The target was the ribonuclease P protein component from an Actinomycetes bacterium.

Target sequence, whose residues carry no prefix: MLPRHNRIVEPGDFRQVVRRGDKRVTAHLIVYRCPSELVRVGVIVTAKCGNAVVRNTLRRRTRAITRTLIDGGSLTGDVIFRFRCEGSVPSFIELKSEIDDAVSAWSRP

Starting antibody Fv, numbered sequentially along its heavy (H:) and light (L:) chains: VH: EVQLQESGAELVRPGTSVKMSCKAAGYSIKDHFMGWVKQRPGHGLEWIGDIITGEGLINYNEKFKGKATLTADTSSSTAYMQLSSLTSEDSALYYCARTSERIRHAYPYWGQGTLVTVSA VL: DIVMTQSPASLSASVGETVTITCRASENINNYLTWYQQKQGKSPQLLVYNANKLAEGVPSRFSGSGSGTQFSLKINSLQPEDFGSYYCQHDYTSQLTFGTGTKLEIK

All structures and binding outcomes were computational predictions, not experimental measurements.

The first candidate, H:D50K, was predicted to be very harmful. In CDR-H2, H:Asp50 had formed salt bridges with target Arg15 and Arg19, whereas the lysine variant could not be placed reliably on the target. Reversing the charge beside two arginines probably turned attraction into repulsion. The starting design remained the baseline.

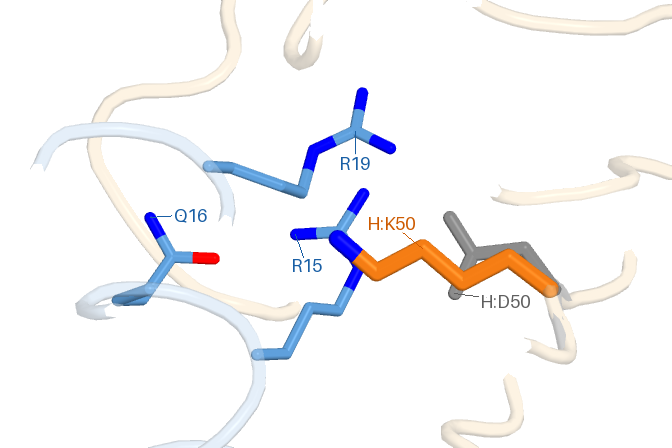
H:D50K is overlaid on the earlier pose, with the old side chain gray, the new one orange, and target Arg15, Gln16 and Arg19 blue. Here and below, any dashes link polar atoms that lie close in one sampled model; the text follows the consensus of the predictions, so the two can differ.

The CDR-L3 replacement L:L96I was predicted to be harmless. Leucine had grazed target Arg15 and Arg19, while isoleucine rested against Arg15. The two hydrophobic isomers apparently served about equally well, and the baseline kept leucine.

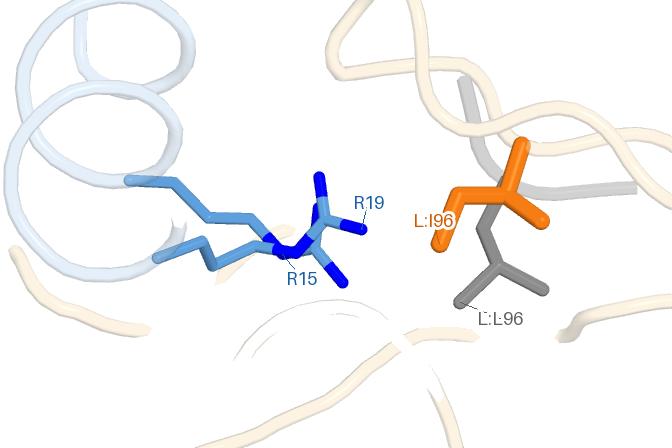
L:L96I is shown beside target Arg15 and Arg19.

For H:I52Q, the prediction was neutral. Isoleucine in CDR-H2 had lain against target Arg82; glutamine preserved that contact and added a hydrogen bond to it. The bond may only have repaid the cost of removing water from a polar amide. The replacement was not adopted.

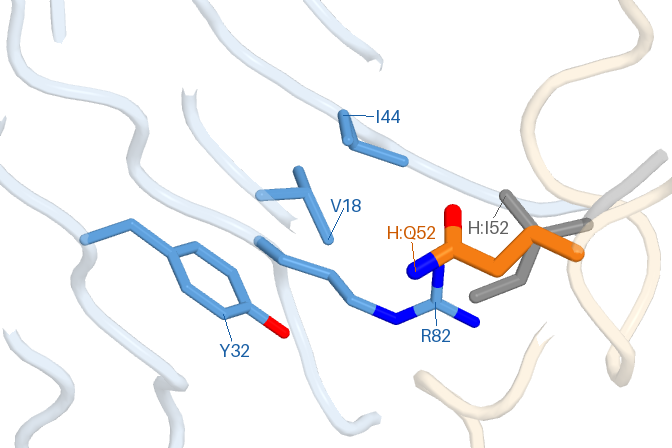
H:I52Q appears with target Val18, Tyr32, Ile44 and Arg82.

The candidate carrying H:N59R came out as severely harmful in the prediction. The CDR-H2 asparagine had contacted target Pro11 and Arg15 and hydrogen-bonded to the backbone of Gly12. With arginine, no dependable binding arrangement emerged, plausibly because a long, positive side chain was ill suited to a spot beside Arg15. The baseline stood.

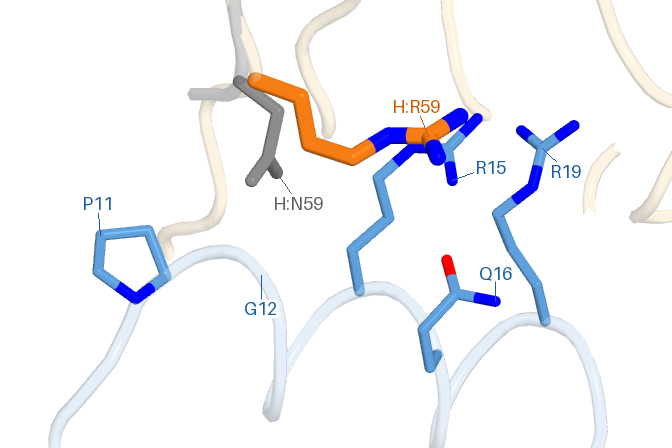
H:N59R is superimposed on the earlier pose near target Pro11, Gly12, Arg15, Gln16 and Arg19.

Next, H:E55V was predicted to be helpful. Glutamate in CDR-H2 had only brushed target Val45, but valine nestled against Val18, Ile44 and Arg82, suggesting that a compact nonpolar group suited this partly hydrophobic patch. Nearby, the H:Gly54 backbone gained a hydrogen bond to Arg82, although H:Lys30 came close to that like charge, H:Ile52 lost its Arg82 contact and H:Asn59 lost its bond to Gly12. This candidate became the baseline.

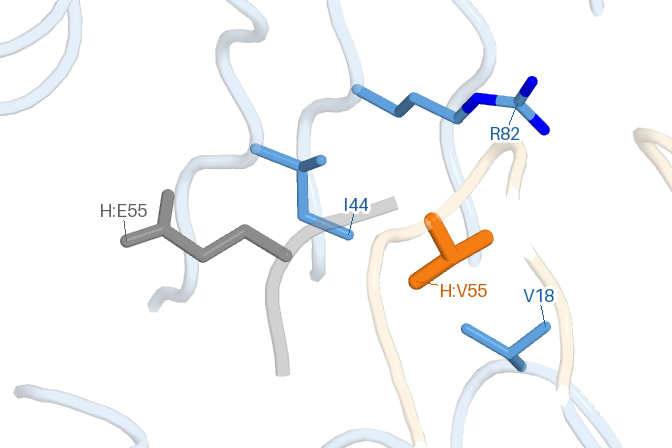
H:E55V is shown with target Val18, Ile44 and Arg82, the old binder overlaid on the new pose.

Together, H:A106T, L:Y32I and L:S94I were predicted to be highly harmful. In CDR-H3, H:Thr106 lost alanine's faint contact with target Arg19. In CDR-L1, L:Ile32 still lay against Arg20, and in CDR-L3, L:Ile94 reached Arg15 as well as Gly12. Arg20 lost its hydrogen bond with L:Asn50 and its salt bridge with L:Asp91, which switched to Arg19. Losing these polar partners may have mattered, but no single replacement could be blamed. All were discarded.

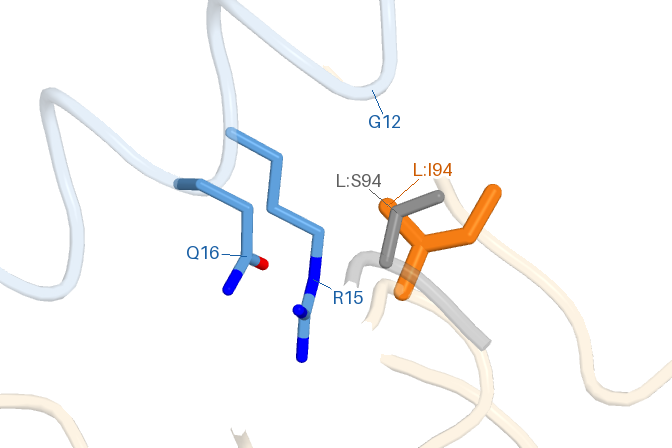
L:S94I is drawn with target Gly12, Arg15 and Gln16.

On its own, L:Y32N was predicted to be harmless. Asparagine maintained tyrosine's contact with target Arg20 and added a hydrogen bond to it, so the aromatic ring seemed dispensable when a polar contact took its place. The baseline retained tyrosine.

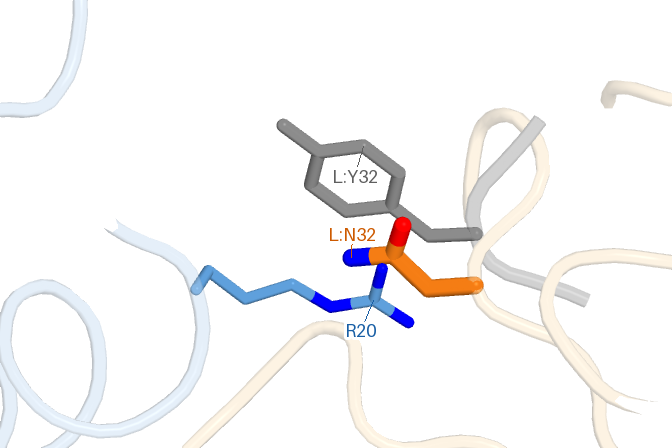
L:Y32N is shown next to target Arg20.

A harmful effect was predicted for H:F33V. The CDR-H1 phenylalanine had spanned target Arg15, Val18 and Arg19, whereas valine scarcely reached Arg19. New packing by H:Asp50 on Arg15 and H:Ile52 on Val18 apparently could not substitute for a broad ring lying across the helix. Phenylalanine stayed.

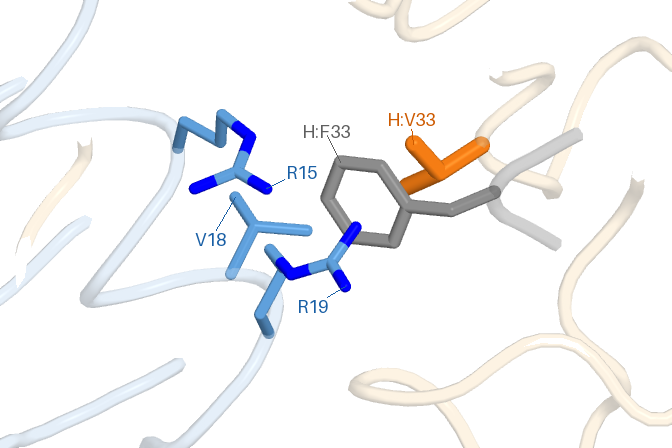
H:F33V appears alongside target Arg15, Val18 and Arg19.

The next candidate combined H:V55D, H:R104N and L:Q95R and was predicted to be very harmful. H:Val55 had contacted target Val18, Ile44 and Arg82. In CDR-H3, H:Arg104 had hydrogen-bonded to the backbones of Val18 and Gly21 and leaned on Arg19, while L:Gln95 in CDR-L3 had made no consistent contact. The variant gave no reliable complex and was dropped. Lost hydrophobic packing, shorter reach and a new positive charge were all possible causes, but could not be separated.

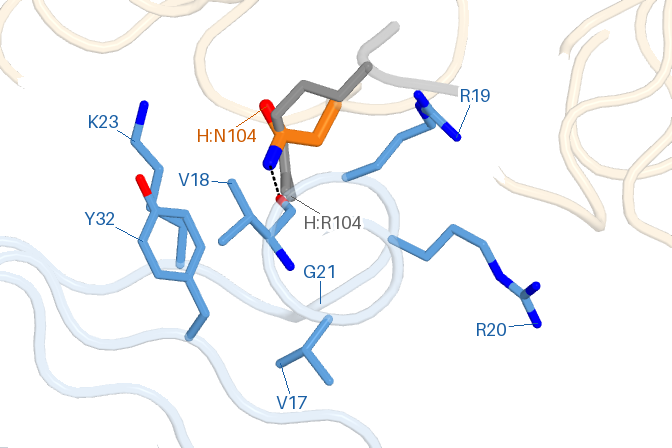
H:R104N is shown with target Val17, Val18, Arg19, Arg20, Gly21, Lys23 and Tyr32.

Combining H:N59L, H:R104M and L:S94N was predicted to be strongly harmful. H:Leu59 added target Pro11 and Gly12 to the existing Arg15 contact, and L:Asn94 added packing on Gln16 and hydrogen bonds to Arg15 and the Gly12 backbone. H:Met104 still touched Arg19 but lacked arginine's bonds to the target backbone, and the L:Asp91 backbone lost its bond to Gln16. These losses may have outweighed the gains, although individual effects were unresolved. The baseline was unchanged.

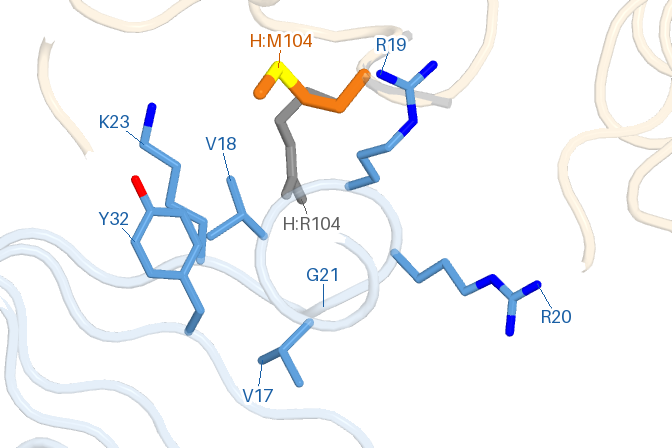
H:R104M is drawn among target Val17, Val18, Arg19, Arg20, Gly21, Lys23 and Tyr32.

The prediction for H:N59G was helpful. Asparagine had rested on target Arg15, which glycine hardly touched. Elsewhere, H:His105 gained contact with Arg19, and Gln16 gained packing from L:Ser94 and a hydrogen bond from the L:Thr93 backbone. H:Gly54 lost its bond to Arg82, and H:Val55 its contact with Val18. Removing the side chain perhaps let the helix settle better against the other loops. Glycine joined H:Val55 in the baseline.

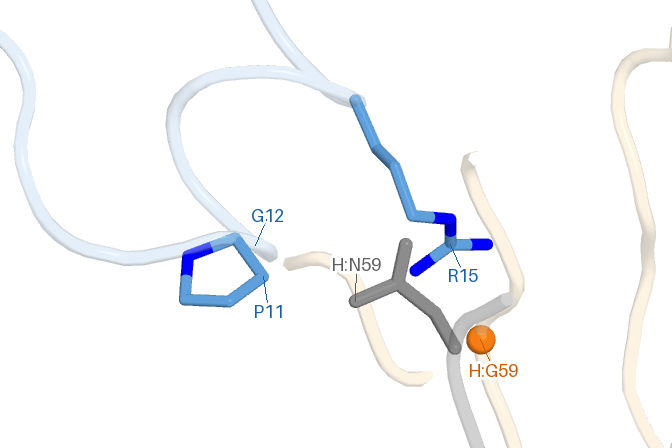
H:N59G is shown near target Pro11, Gly12 and Arg15.

In CDR-L3, L:D91Y was predicted to be harmful. The position kept its backbone hydrogen bond to target Gln16, but aspartate's salt bridge with Arg20 gave way to simple packing. Arg20 also lost contacts with H:His105 and L:Asn50, while gaining a bond from the L:Tyr92 backbone. A small acid seemed a better partner than a bulky neutral ring, and aspartate was retained.

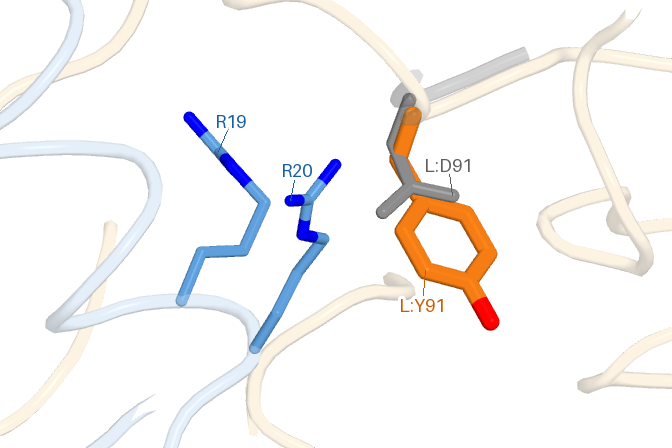
L:D91Y appears with target Arg19 and Arg20.

With H:G59P, the predicted effect was harmful. Proline pressed against target Pro11 and Arg15, where glycine had only skimmed Arg15. Some neighbours gained packing, but H:Val55 lost contact with Arg82, H:Leu57 with Arg15 and L:Ser94 with Gln16. The ring's bulk or rigidity may have disturbed the fit that glycine allowed. The baseline kept glycine.

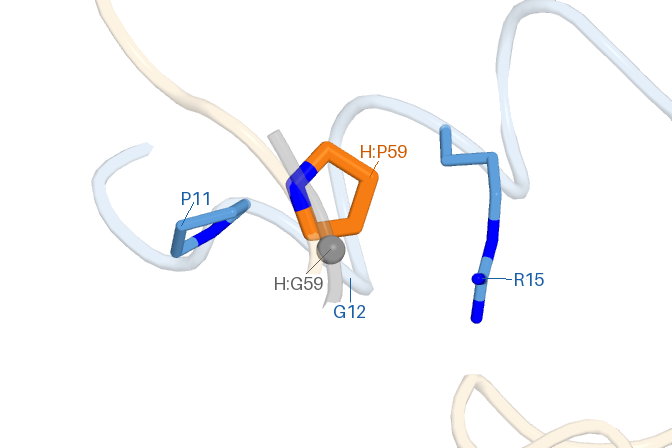
H:G59P is shown with target Pro11, Gly12 and Arg15, the old binder superimposed on the new pose.

A candidate bearing H:H32D, H:I51Y and H:P108A was predicted to be helpful. None of the original residues, one in each heavy-chain CDR, had consistently touched the target, and afterwards only H:Tyr51 grazed Arg15. However, H:Asp31 exchanged its salt bridge with Arg82 for one with Lys23 and a hydrogen bond to target Tyr32, while H:Phe33 gained packing on Arg15. Direct contacts did not explain the benefit, which may have come from reshaped loops and could not be assigned to one replacement. All three entered the baseline.

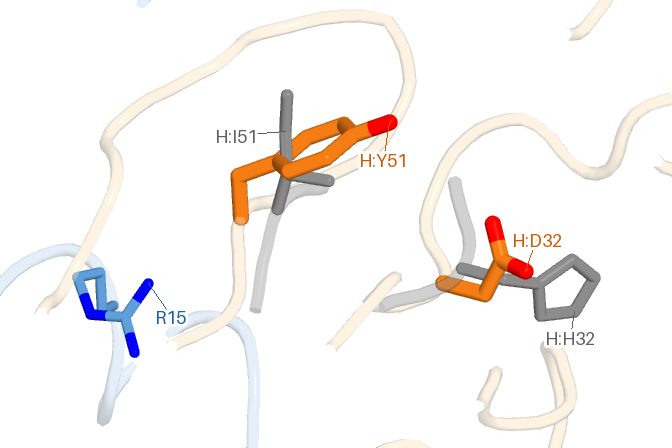
H:I51Y and H:H32D are drawn with target Arg15.

The replacements H:D31Y, H:R104G and L:L96W were jointly predicted to be harmful. In CDR-H1, H:Tyr31 traded aspartate's bonds with target Lys23 and Tyr32 for packing on Ile30 and Arg82 and a hydrogen bond to Glu86. H:Gly104 bonded to Arg19 through its own backbone but lost arginine's packing and its bonds to Val18 and Gly21. L:Trp96 contacted Arg19 as leucine had, while Gln16 lost bonds from L:Asp91 and L:Thr93. The lost polar contacts probably contributed, though no replacement was tested alone. None was kept.

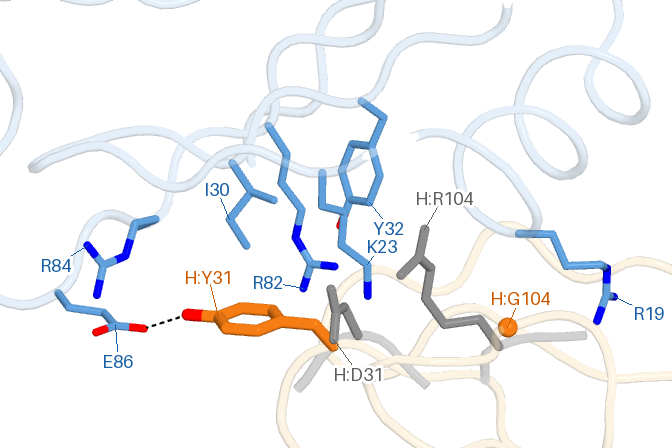
H:D31Y and H:R104G appear with target Arg19, Lys23, Ile30, Tyr32, Arg82, Arg84 and Glu86.

The best design overall carried H:H32D, H:I51Y, H:E55V, H:N59G and H:P108A, with the light chain unchanged. It was predicted to be far better than the starting antibody, and its interface was modelled with confidence.

Final sequence: VH: EVQLQESGAELVRPGTSVKMSCKAAGYSIKDDFMGWVKQRPGHGLEWIGDYITGVGLIGYNEKFKGKATLTADTSSSTAYMQLSSLTSEDSALYYCARTSERIRHAYAYWGQGTLVTVSA VL: DIVMTQSPASLSASVGETVTITCRASENINNYLTWYQQKQGKSPQLLVYNANKLAEGVPSRFSGSGSGTQFSLKINSLQPEDFGSYYCQHDYTSQLTFGTGTKLEIK

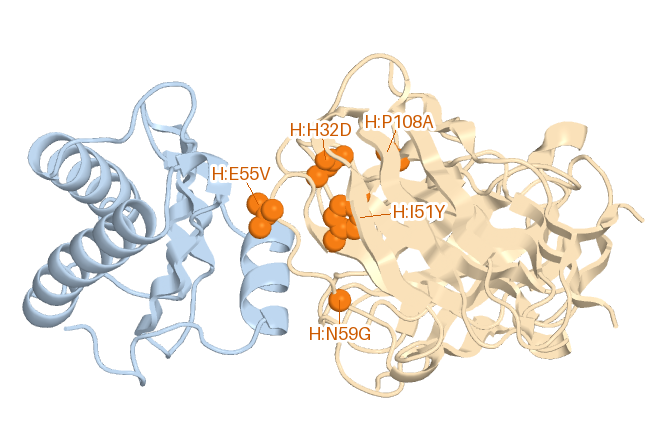
The whole final complex is shown with the target pale blue, the binder pale orange and side chains differing from the start as orange spheres.

Overall, the predictions favored a binder that met the target's arginine-rich helix with acids and a broad ring: H:Asp50 for Arg15 and Arg19, L:Asp91 for Arg20, and H:Phe33 across Arg15, Val18 and Arg19. They also favored compact, hydrophobic H:Val55 beside Ile44 and Arg82, and the absence of a side chain at H:Gly59. Support for acidic H:Asp31 near Lys23, the long hydrogen-bond donor H:Arg104, and the trio of H:Asp32, H:Tyr51 and H:Ala108 came only from combined replacements.

The predictions argued against positive charge at H:50 or H:59, proline at H:59, a small side chain at H:33 and an aromatic ring in place of the acid at L:91. They favored matching charge and shape along the helix over simply adding contacts.